# Designing a minibinder against cytidine deaminase

The target is cytidine deaminase from Saccharomycetaceae.

Target sequence: MEIKSKLDGIEPTQVDRAILESQKAKSGSYSPYSKFRVGCCILTKDGTYITGSNVENATYGATICAERAAIVKAVTSSHRADWVCVAINSDMRDNYIPPCGICRQTIREFGKEDLPIIMTNCDTSVKKIMTLNELLPESFGPDHFHR

Starting binder sequence: GEKEREERKKKLIKELKKRIKEFLDFLEKNNAKDYYKRSPFIINFLVAHDDLMKVKGYSEEEIDKFATEAMSKAANIKKMKKLLEKALKEVEKQ

The two are predicted to dock like this:
């Protein structure tokens, strides 16, 4: 019931495709230090599935999360304002892993408040859906700047 | 090498057979009508199928085409069952 309302207006098979693509994206991960892969897929209004995976660095502050990798690809390919949902899949066996604070803020720059964020464990048997606003309430964003 | 590729292929065939059978068994249950209960099986099947296609040397484009076709059938239990039965026959020949 609640899941359907958060995904209102999105075809269920498109949601599943985004989840699938997020899981498949993990194969592109560069994670030699943690050995923990994350994949992300952004679904756009025109039906494009844009993926990214985590790229670790020996200096951990330079690590780029899967979400930011997907976001940079989407924005630089003219998909900065047309996101329908974001799917995140990780290697966690028993649970999903939510995006970190930096990734939430990066999503906030481009995503609408009601943007669904779909978080799945490794085999997608565990699934959590939250909106961007639920993940980052009272957030600072582009709307707080003068035009 | 080729020996490692053949061992990986054999493991993927066993895994894909298992996931197809699990999905077919689920499709016989009353709650299979609920798409959201069906969807983890669809995703798990496609992950294993895509992995096997990669090891067999299919291109990313061919793999994407199969996933697109399978997803187009996913909302219809009869069409999905036919696809799974065909996939099971093909993988059992190997």
């Amino acid at each position: 019931m609640e899941i359907k309302s958060k995904l209102d207006g999105i075809e269920p098979t498109q949601v599943d495709r985004a989840i699938l693509e997020s899981q498949k994206a993990k194969s592109g991960s560069y994670s030699p230090y943690s050995k923990f892969r994350v994949g992300c897929c952004i679904l756009t209004k025109d039906g494009t599935y844009i993926t990214g995976s985590n790229v670790e660095n020996a200096t951990y502050g330079a690590t780029i999360c899967a979400e930011r990798a997907a976001i940079v690809k989407a924005v630089t390919s003219s998909h900065r304002a047309d996101w329908v949902c974001v799917a995140i899949n990780s290697d966690m066996r028993d649970n999903y892993i939510p995006p970190c604070g930096i990734c939430r803020q990066t999503i906030r720059e481009f995503g609408k408040e009601d943007l669904p964020i779909i978080m799945t464990n490794c085999d997608t048997s565990v699934k959590k859906i939250m909106t961007l606003n639920e993940l980052l309430p009272e957030s600072f964003g582009p709307d707080h700047f003068h035009r | 090498g080729e020996k490692e590729r053949e061992e990986r292929k054999k493991k993927l065939i066993k895994e894909l057979k298992k996931r197809i059978k699990e999905f077919l068994d689920f499709l016989e249950k009353n709650n299979a009508k609920d798409y959201y209960k069906r969807s983890p099986f669809i995703i798990n099947f496609l992950v294993a199928h895509d992995d096997l296609m990669k090891v067999k040397g299919y291109s990313e484009e061919e793999i994407d085409k199969f996933a697109t076709e399978a997803m187009s059938k996913a909302a219809n239990i009869k069409k999905m069952k036919k696809l799974l039965e065909k996939a099971l026959k093909e993988v059992e020949k190997q």

All structures and binding outcomes here are computed estimates, and none has been tested by experiment.

## The binder's second and third helices

Suppose someone swaps in Met71Phe on the binder's third helix. Would that be an upgrade for binding? Yes, a predicted upgrade. Methionine rests against the target's Asp16 and Arg17, while phenylalanine keeps both and also reaches Thr13 and Leu20. The broad, rigid ring plausibly fits this face of the target helix better than a flexible chain does. This mutant becomes the working design.

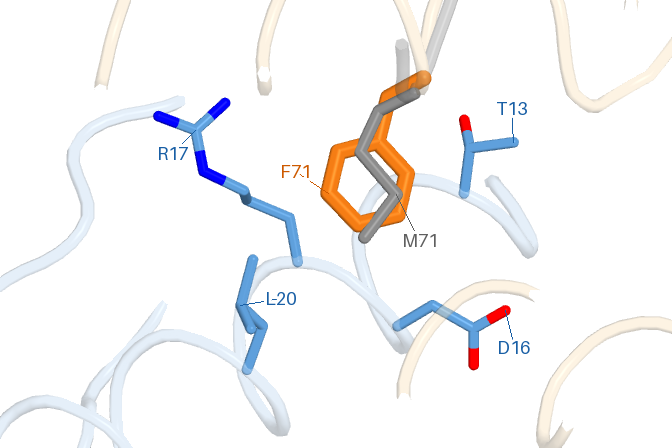
Met71Phe, with the old side chain in gray, the new one in orange, and target residues Thr13, Asp16, Arg17 and Leu20 in blue. The close-ups each come from a single predicted structure, whose polar contacts are dashed; a bond that most other predictions lack is treated as absent in the text.

What's the likely effect of Asp50Trp, on the second helix? A predicted loss in binding. Aspartate forms a salt bridge with the target's Lys24, whereas tryptophan lies against Leu20 and Lys24. In these surroundings, the new packing apparently fails to repay the lost charge pair. The working design keeps Asp50.

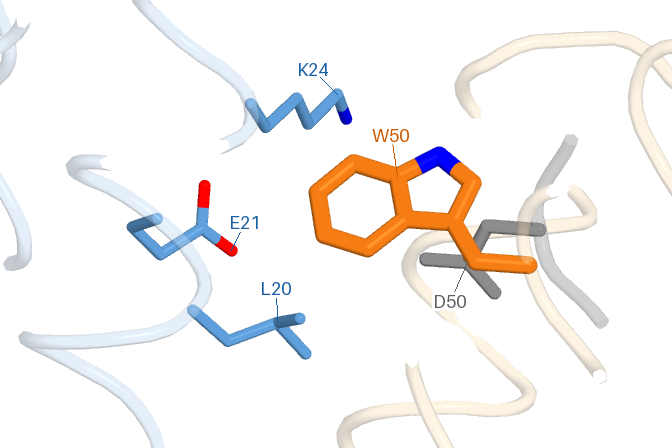
Asp50Trp beside the target's Leu20, Glu21 and Lys24.

Might the Asp64Ile mutant be expected to bind more poorly? Yes, much poorer binding is expected. Asp64, on the third helix, pairs with the target's Arg17 but also sits near the like-charged Glu21. With isoleucine, the binder has no reliable modeled placement. The salt bridge may matter more than the repulsion beside it, and the aspartate stays.

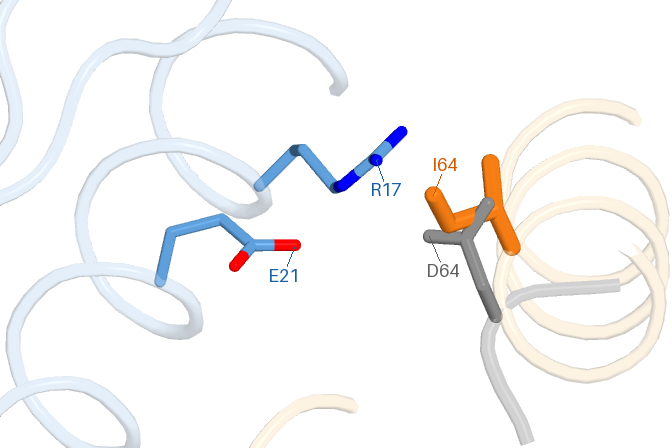
Asp64Ile with the target's Arg17 and Glu21.

Is Leu46Gln, on the second helix, affinity-enhancing, affinity-reducing or neutral? It is predicted to be strongly affinity-reducing. Leu46 makes a hydrophobic contact with the target's Leu20, and the glutamine mutant cannot be positioned with confidence. A polar amide is probably a poor partner for a leucine side chain, which offers it no hydrogen bonds. Leu46 is retained.

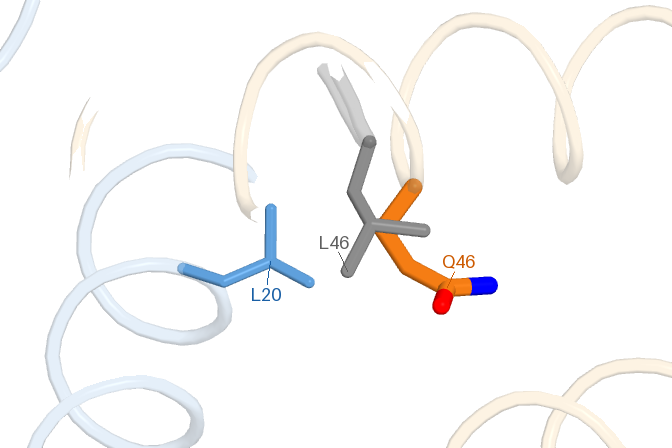
Leu46Gln next to the target's Leu20.

## The early turns of the second helix

Would swapping in Ser39Tyr be an upgrade? No, the prediction is a large downgrade. The binder's serine only grazes the target's Asp16 and Lys127, yet with tyrosine no convincing complex emerges. Light contact need not mean spare room, and the ring may simply be too large here. The change is dropped.

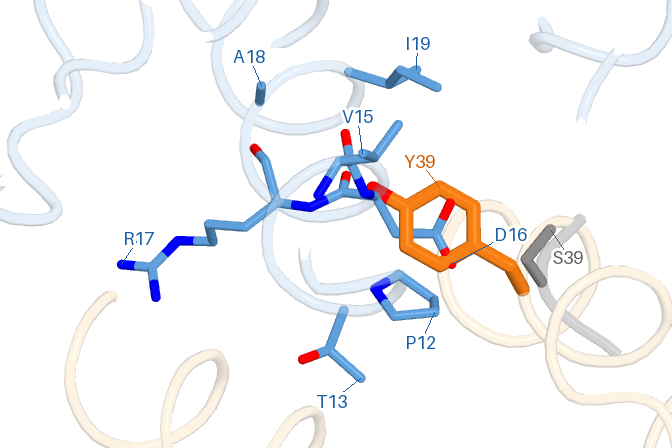
Ser39Tyr laid onto the earlier design's pose, among target residues including Pro12, Val15, Asp16 and Ile19.

What, then, is the likely effect of the smaller change Ser39Val? A large predicted loss in binding. Serine's slight contact with the target's Asp16 and Lys127 gives way to an uncertain placement of the whole binder. Valine branches close to the backbone and has no hydroxyl, so either shape or lost polarity could be responsible. Serine stays.

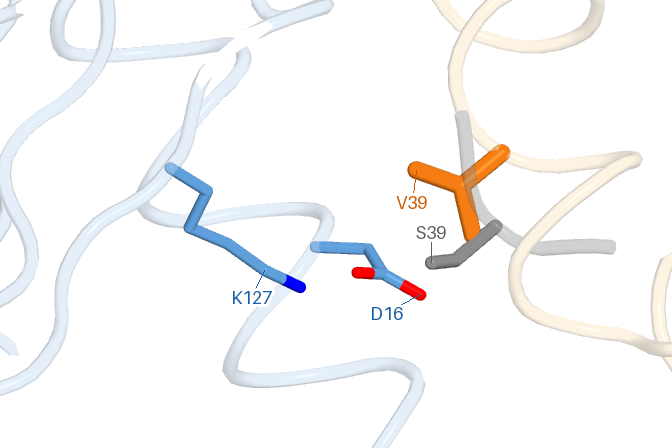
Ser39Val with the target's Asp16 and Lys127.

Should we expect the Ser39Lys mutant to bind more poorly? Yes, far poorer binding is expected. Lysine could in principle pair with the target's Asp16, though the positive Lys127 is also nearby, but no dependable bound arrangement appears. Aromatic, branched and charged replacements are all larger than serine, which suggests a size limit. The working design keeps Ser39.

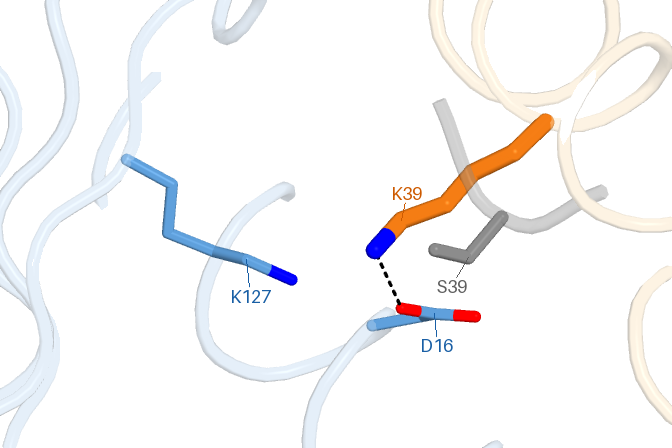
Ser39Lys with the target's Asp16 and Lys127.

How would you classify Tyr35Asp: affinity-enhancing, affinity-reducing or neutral? Sharply affinity-reducing, by prediction. The binder's Tyr35 covers the target's Pro12, Thr13 and Asp16 and hydrogen-bonds to Asp16. The mutant's position on the target is unresolved. Aspartate removes the ring and would bring a negative charge toward Asp16, and either could hurt. Tyr35 remains.

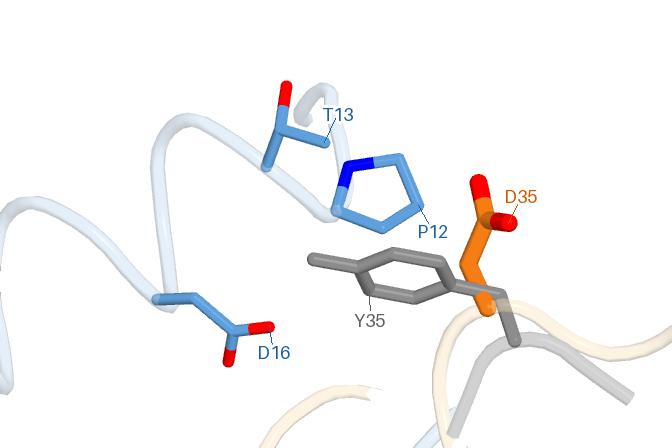
Tyr35Asp laid onto the earlier design's pose, with the target's Pro12, Thr13 and Asp16.

## Farther along the second helix

Suppose someone makes the change Val47Tyr. Would binding get an upgrade? Yes, a large one is predicted. Valine contacts only the target's Gln23, while tyrosine spans Leu20, Gln23 and Lys24. Elsewhere, the binder's Asp50 gains packing against Lys24, and its Asp64 is no longer close to the target's Glu21. The ring's wider coverage is a likely reason for the gain, though those shifts may contribute. Tyr47 joins Phe71 in the working design.

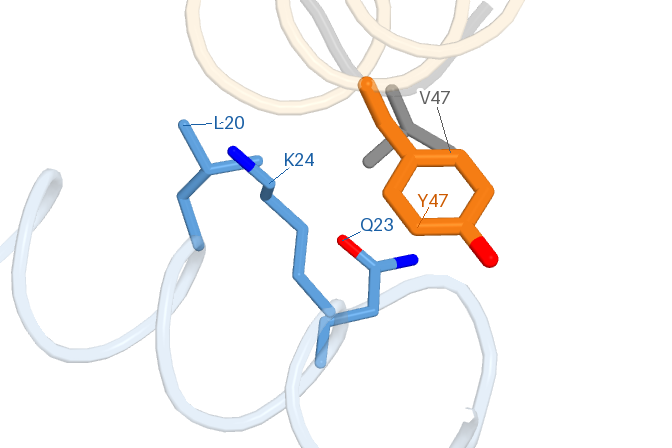
Val47Tyr against the target's Leu20, Gln23 and Lys24.

What is Phe41Tyr likely to do? Predicted binding shows no real change. Neither ring makes a lasting contact with the target, so the added hydroxyl has no evident partner there. The binder's Asp64 comes near the target's Glu21 again, at no apparent cost. The working design keeps Phe41.

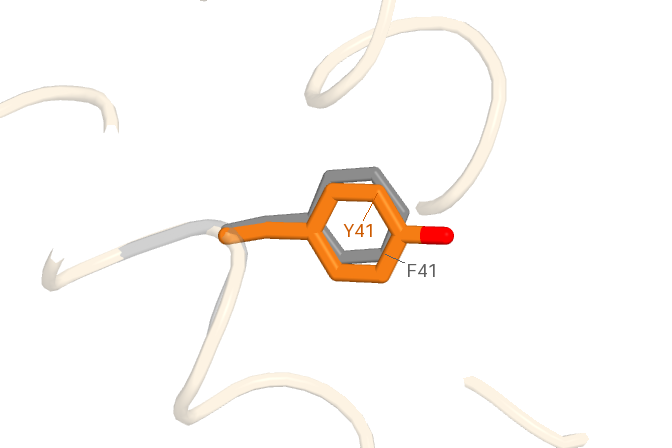
Phe41Tyr, with no target residue close enough to be drawn.

## The contact face and a neighboring loop

Might Phe71Leu, back on the third helix, be expected to weaken binding? No, modeled binding is similar. Leucine keeps phenylalanine's contacts with the target's Thr13 and Arg17 but gives up Asp16 and Leu20. This refines our reading of Met71Phe: aromaticity seems unnecessary, and reaching Thr13, which methionine does not do, may matter more. Phe71 stays.

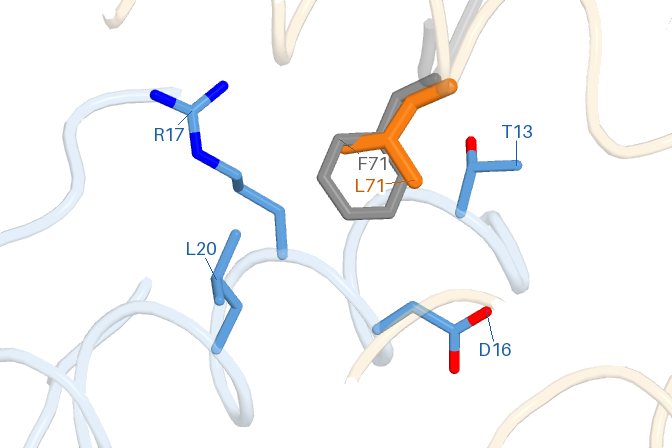
Phe71Leu with the target's Thr13, Asp16, Arg17 and Leu20.

Does Asp34Ser, in the loop before the second helix, enhance affinity, reduce it or leave it alone? It is computed to be neutral. Aspartate merely brushes the target's Lys4, and serine has no consistent contact. Opposite charges that meet so lightly seem to contribute little. The change is not adopted.

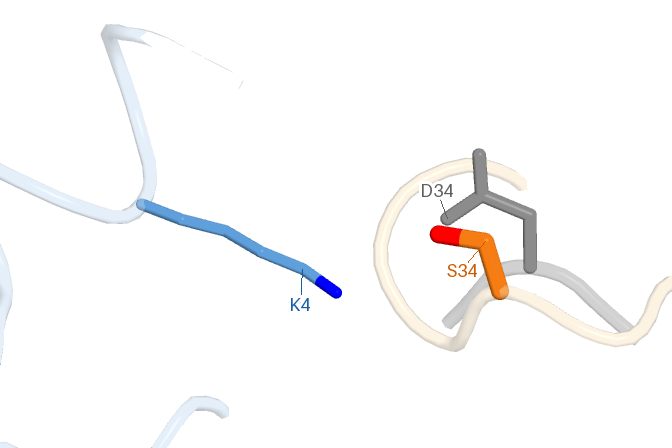
Asp34Ser near the target's Lys4.

Suppose we put Ile43Leu into the second helix. Is that an upgrade? No, the prediction is more of a wash. Both side chains sit against the target's Asp16, Ile19 and Leu20, and leucine adds Thr124. The binder's Asp64 also moves near the target's Glu21. These equally sized hydrophobic residues appear to fill the site about equally well, and Ile43 is kept.

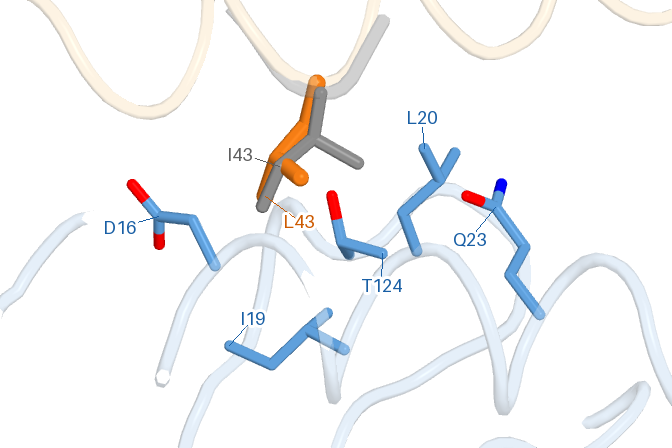
Ile43Leu among the target's Asp16, Ile19, Leu20, Gln23 and Thr124.

What's the likely effect of Tyr47Phe? No real change in binding is expected. Phenylalanine meets the target's Leu20, Gln23 and Lys24 just as tyrosine does. Because only the hydroxyl is removed, the comparison points to the ring as the source of the earlier gain. Tyr47 stays in the working design.

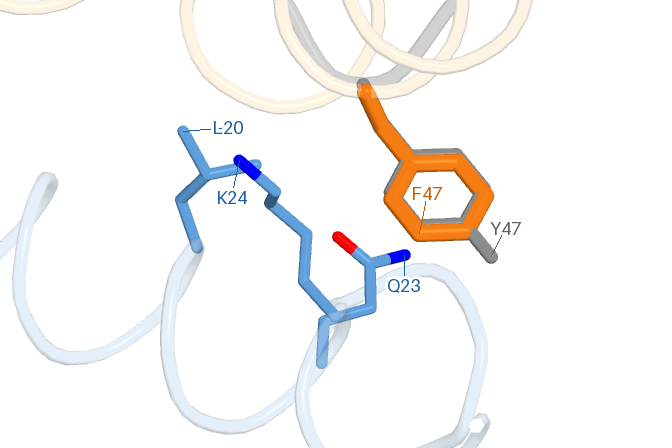
Tyr47Phe against the target's Leu20, Gln23 and Lys24.

Might Asp50Trp, now made with Tyr47 present, be expected to bind more poorly? No, it is predicted to bind better. Aspartate both lies against the target's Lys24 and forms a salt bridge with it, while tryptophan keeps only the packing. Elsewhere, the binder's Tyr36 gains contact with the target's Leu7, and its Asp64 again approaches Glu21.

The same change is unfavorable with Val47, and position 47 is the only difference between the two backgrounds. Perhaps Tyr47, one helical turn away and already covering the target's Leu20, helps the tryptophan settle along Lys24, but the contacts alone do not explain the reversal. Trp50 enters the working design.

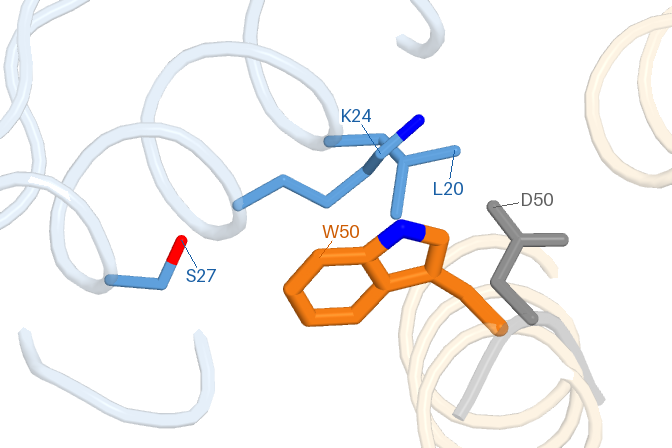
Asp50Trp with the target's Leu20, Lys24 and Ser27.

## The loop and the rim of the interface

Would you call the loop change Asn31Asp affinity-enhancing, affinity-reducing or neutral? Neutral, by prediction. Neither residue holds a contact with the target. The binder's Tyr36 loses its contacts with the target's Leu7 and Pro12, which suggests that they count for little. Asn31 is retained.

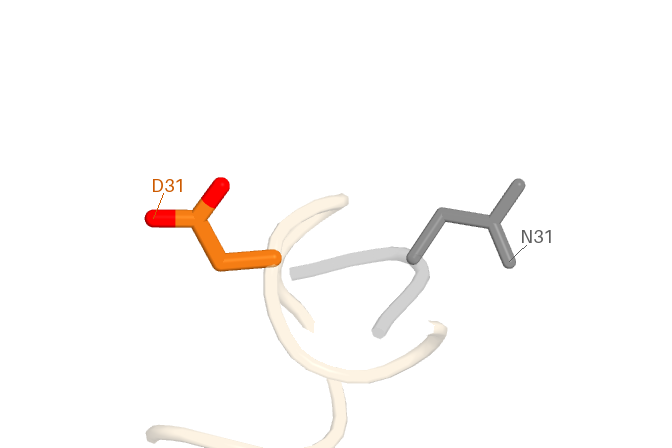
Asn31Asp, with the old binder laid onto the new pose and no target residue near enough to be drawn.

Suppose someone swaps in Tyr36Glu, early in the second helix. Would that be an upgrade? No, predicted binding comes out about even. Tyrosine leans on the target's Leu7 and Pro12, whereas glutamate forms a salt bridge with Lys127. One interaction may offset the other, or neither may contribute much. The working design keeps Tyr36.

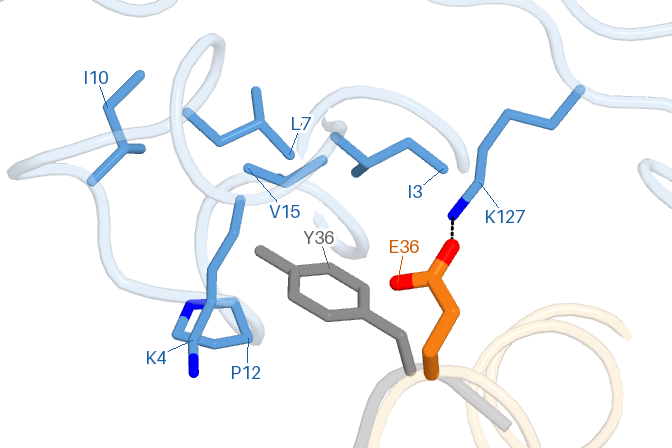
Tyr36Glu among target residues including Lys4, Leu7, Pro12 and Lys127.

## The whole interface

The best design carries Val47Tyr, Asp50Trp and Met71Phe. It is predicted to bind far better than the starting binder, and its interface is modeled with confidence.

Final binder sequence: GEKEREERKKKLIKELKKRIKEFLDFLEKNNAKDYYKRSPFIINFLYAHWDLMKVKGYSEEEIDKFATEAFSKAANIKKMKKLLEKALKEVEKQ

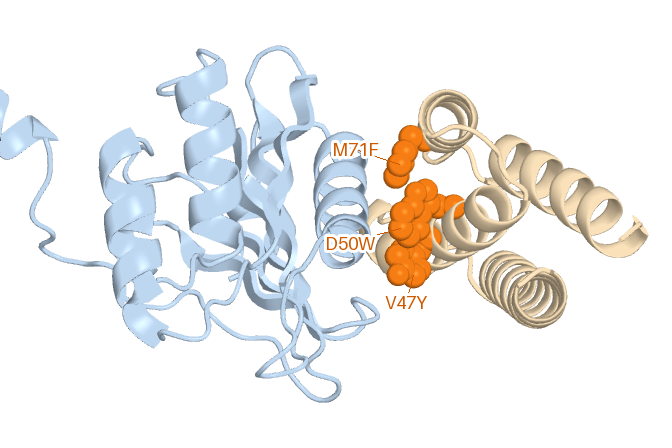
The final complex, with the target in pale blue, the binder in pale orange, and the side chains that differ from the start as orange spheres.

So what does this target want from a binder? The predictions favor broad coverage of its helix from Pro12 to Lys24, with hydrophobic side chains gathered around its Leu20. On the binder, that means isoleucine or leucine at 43, leucine at 46, tyrosine or phenylalanine at 47, and phenylalanine or leucine at 71. Tryptophan is favored at 50 alongside Tyr47, but aspartate does better alongside Val47.

The predictions also favor keeping polar partners for the target's Asp16 and Arg17. In the final model, the binder's Tyr35 and Ser39 both hydrogen-bond to Asp16, another possible reason that serine is hard to replace. Arg17 takes a salt bridge from the binder's Asp64 and a hydrogen bond from Thr68, a position these mutants leave untested. Binder positions 31, 34, 36 and 41 each tolerate the one change tried.

The changes to avoid, according to the predictions, are a larger side chain at 39, an acid in place of the ring at 35, a polar amide at 46, and a hydrophobic replacement for the charge at 64.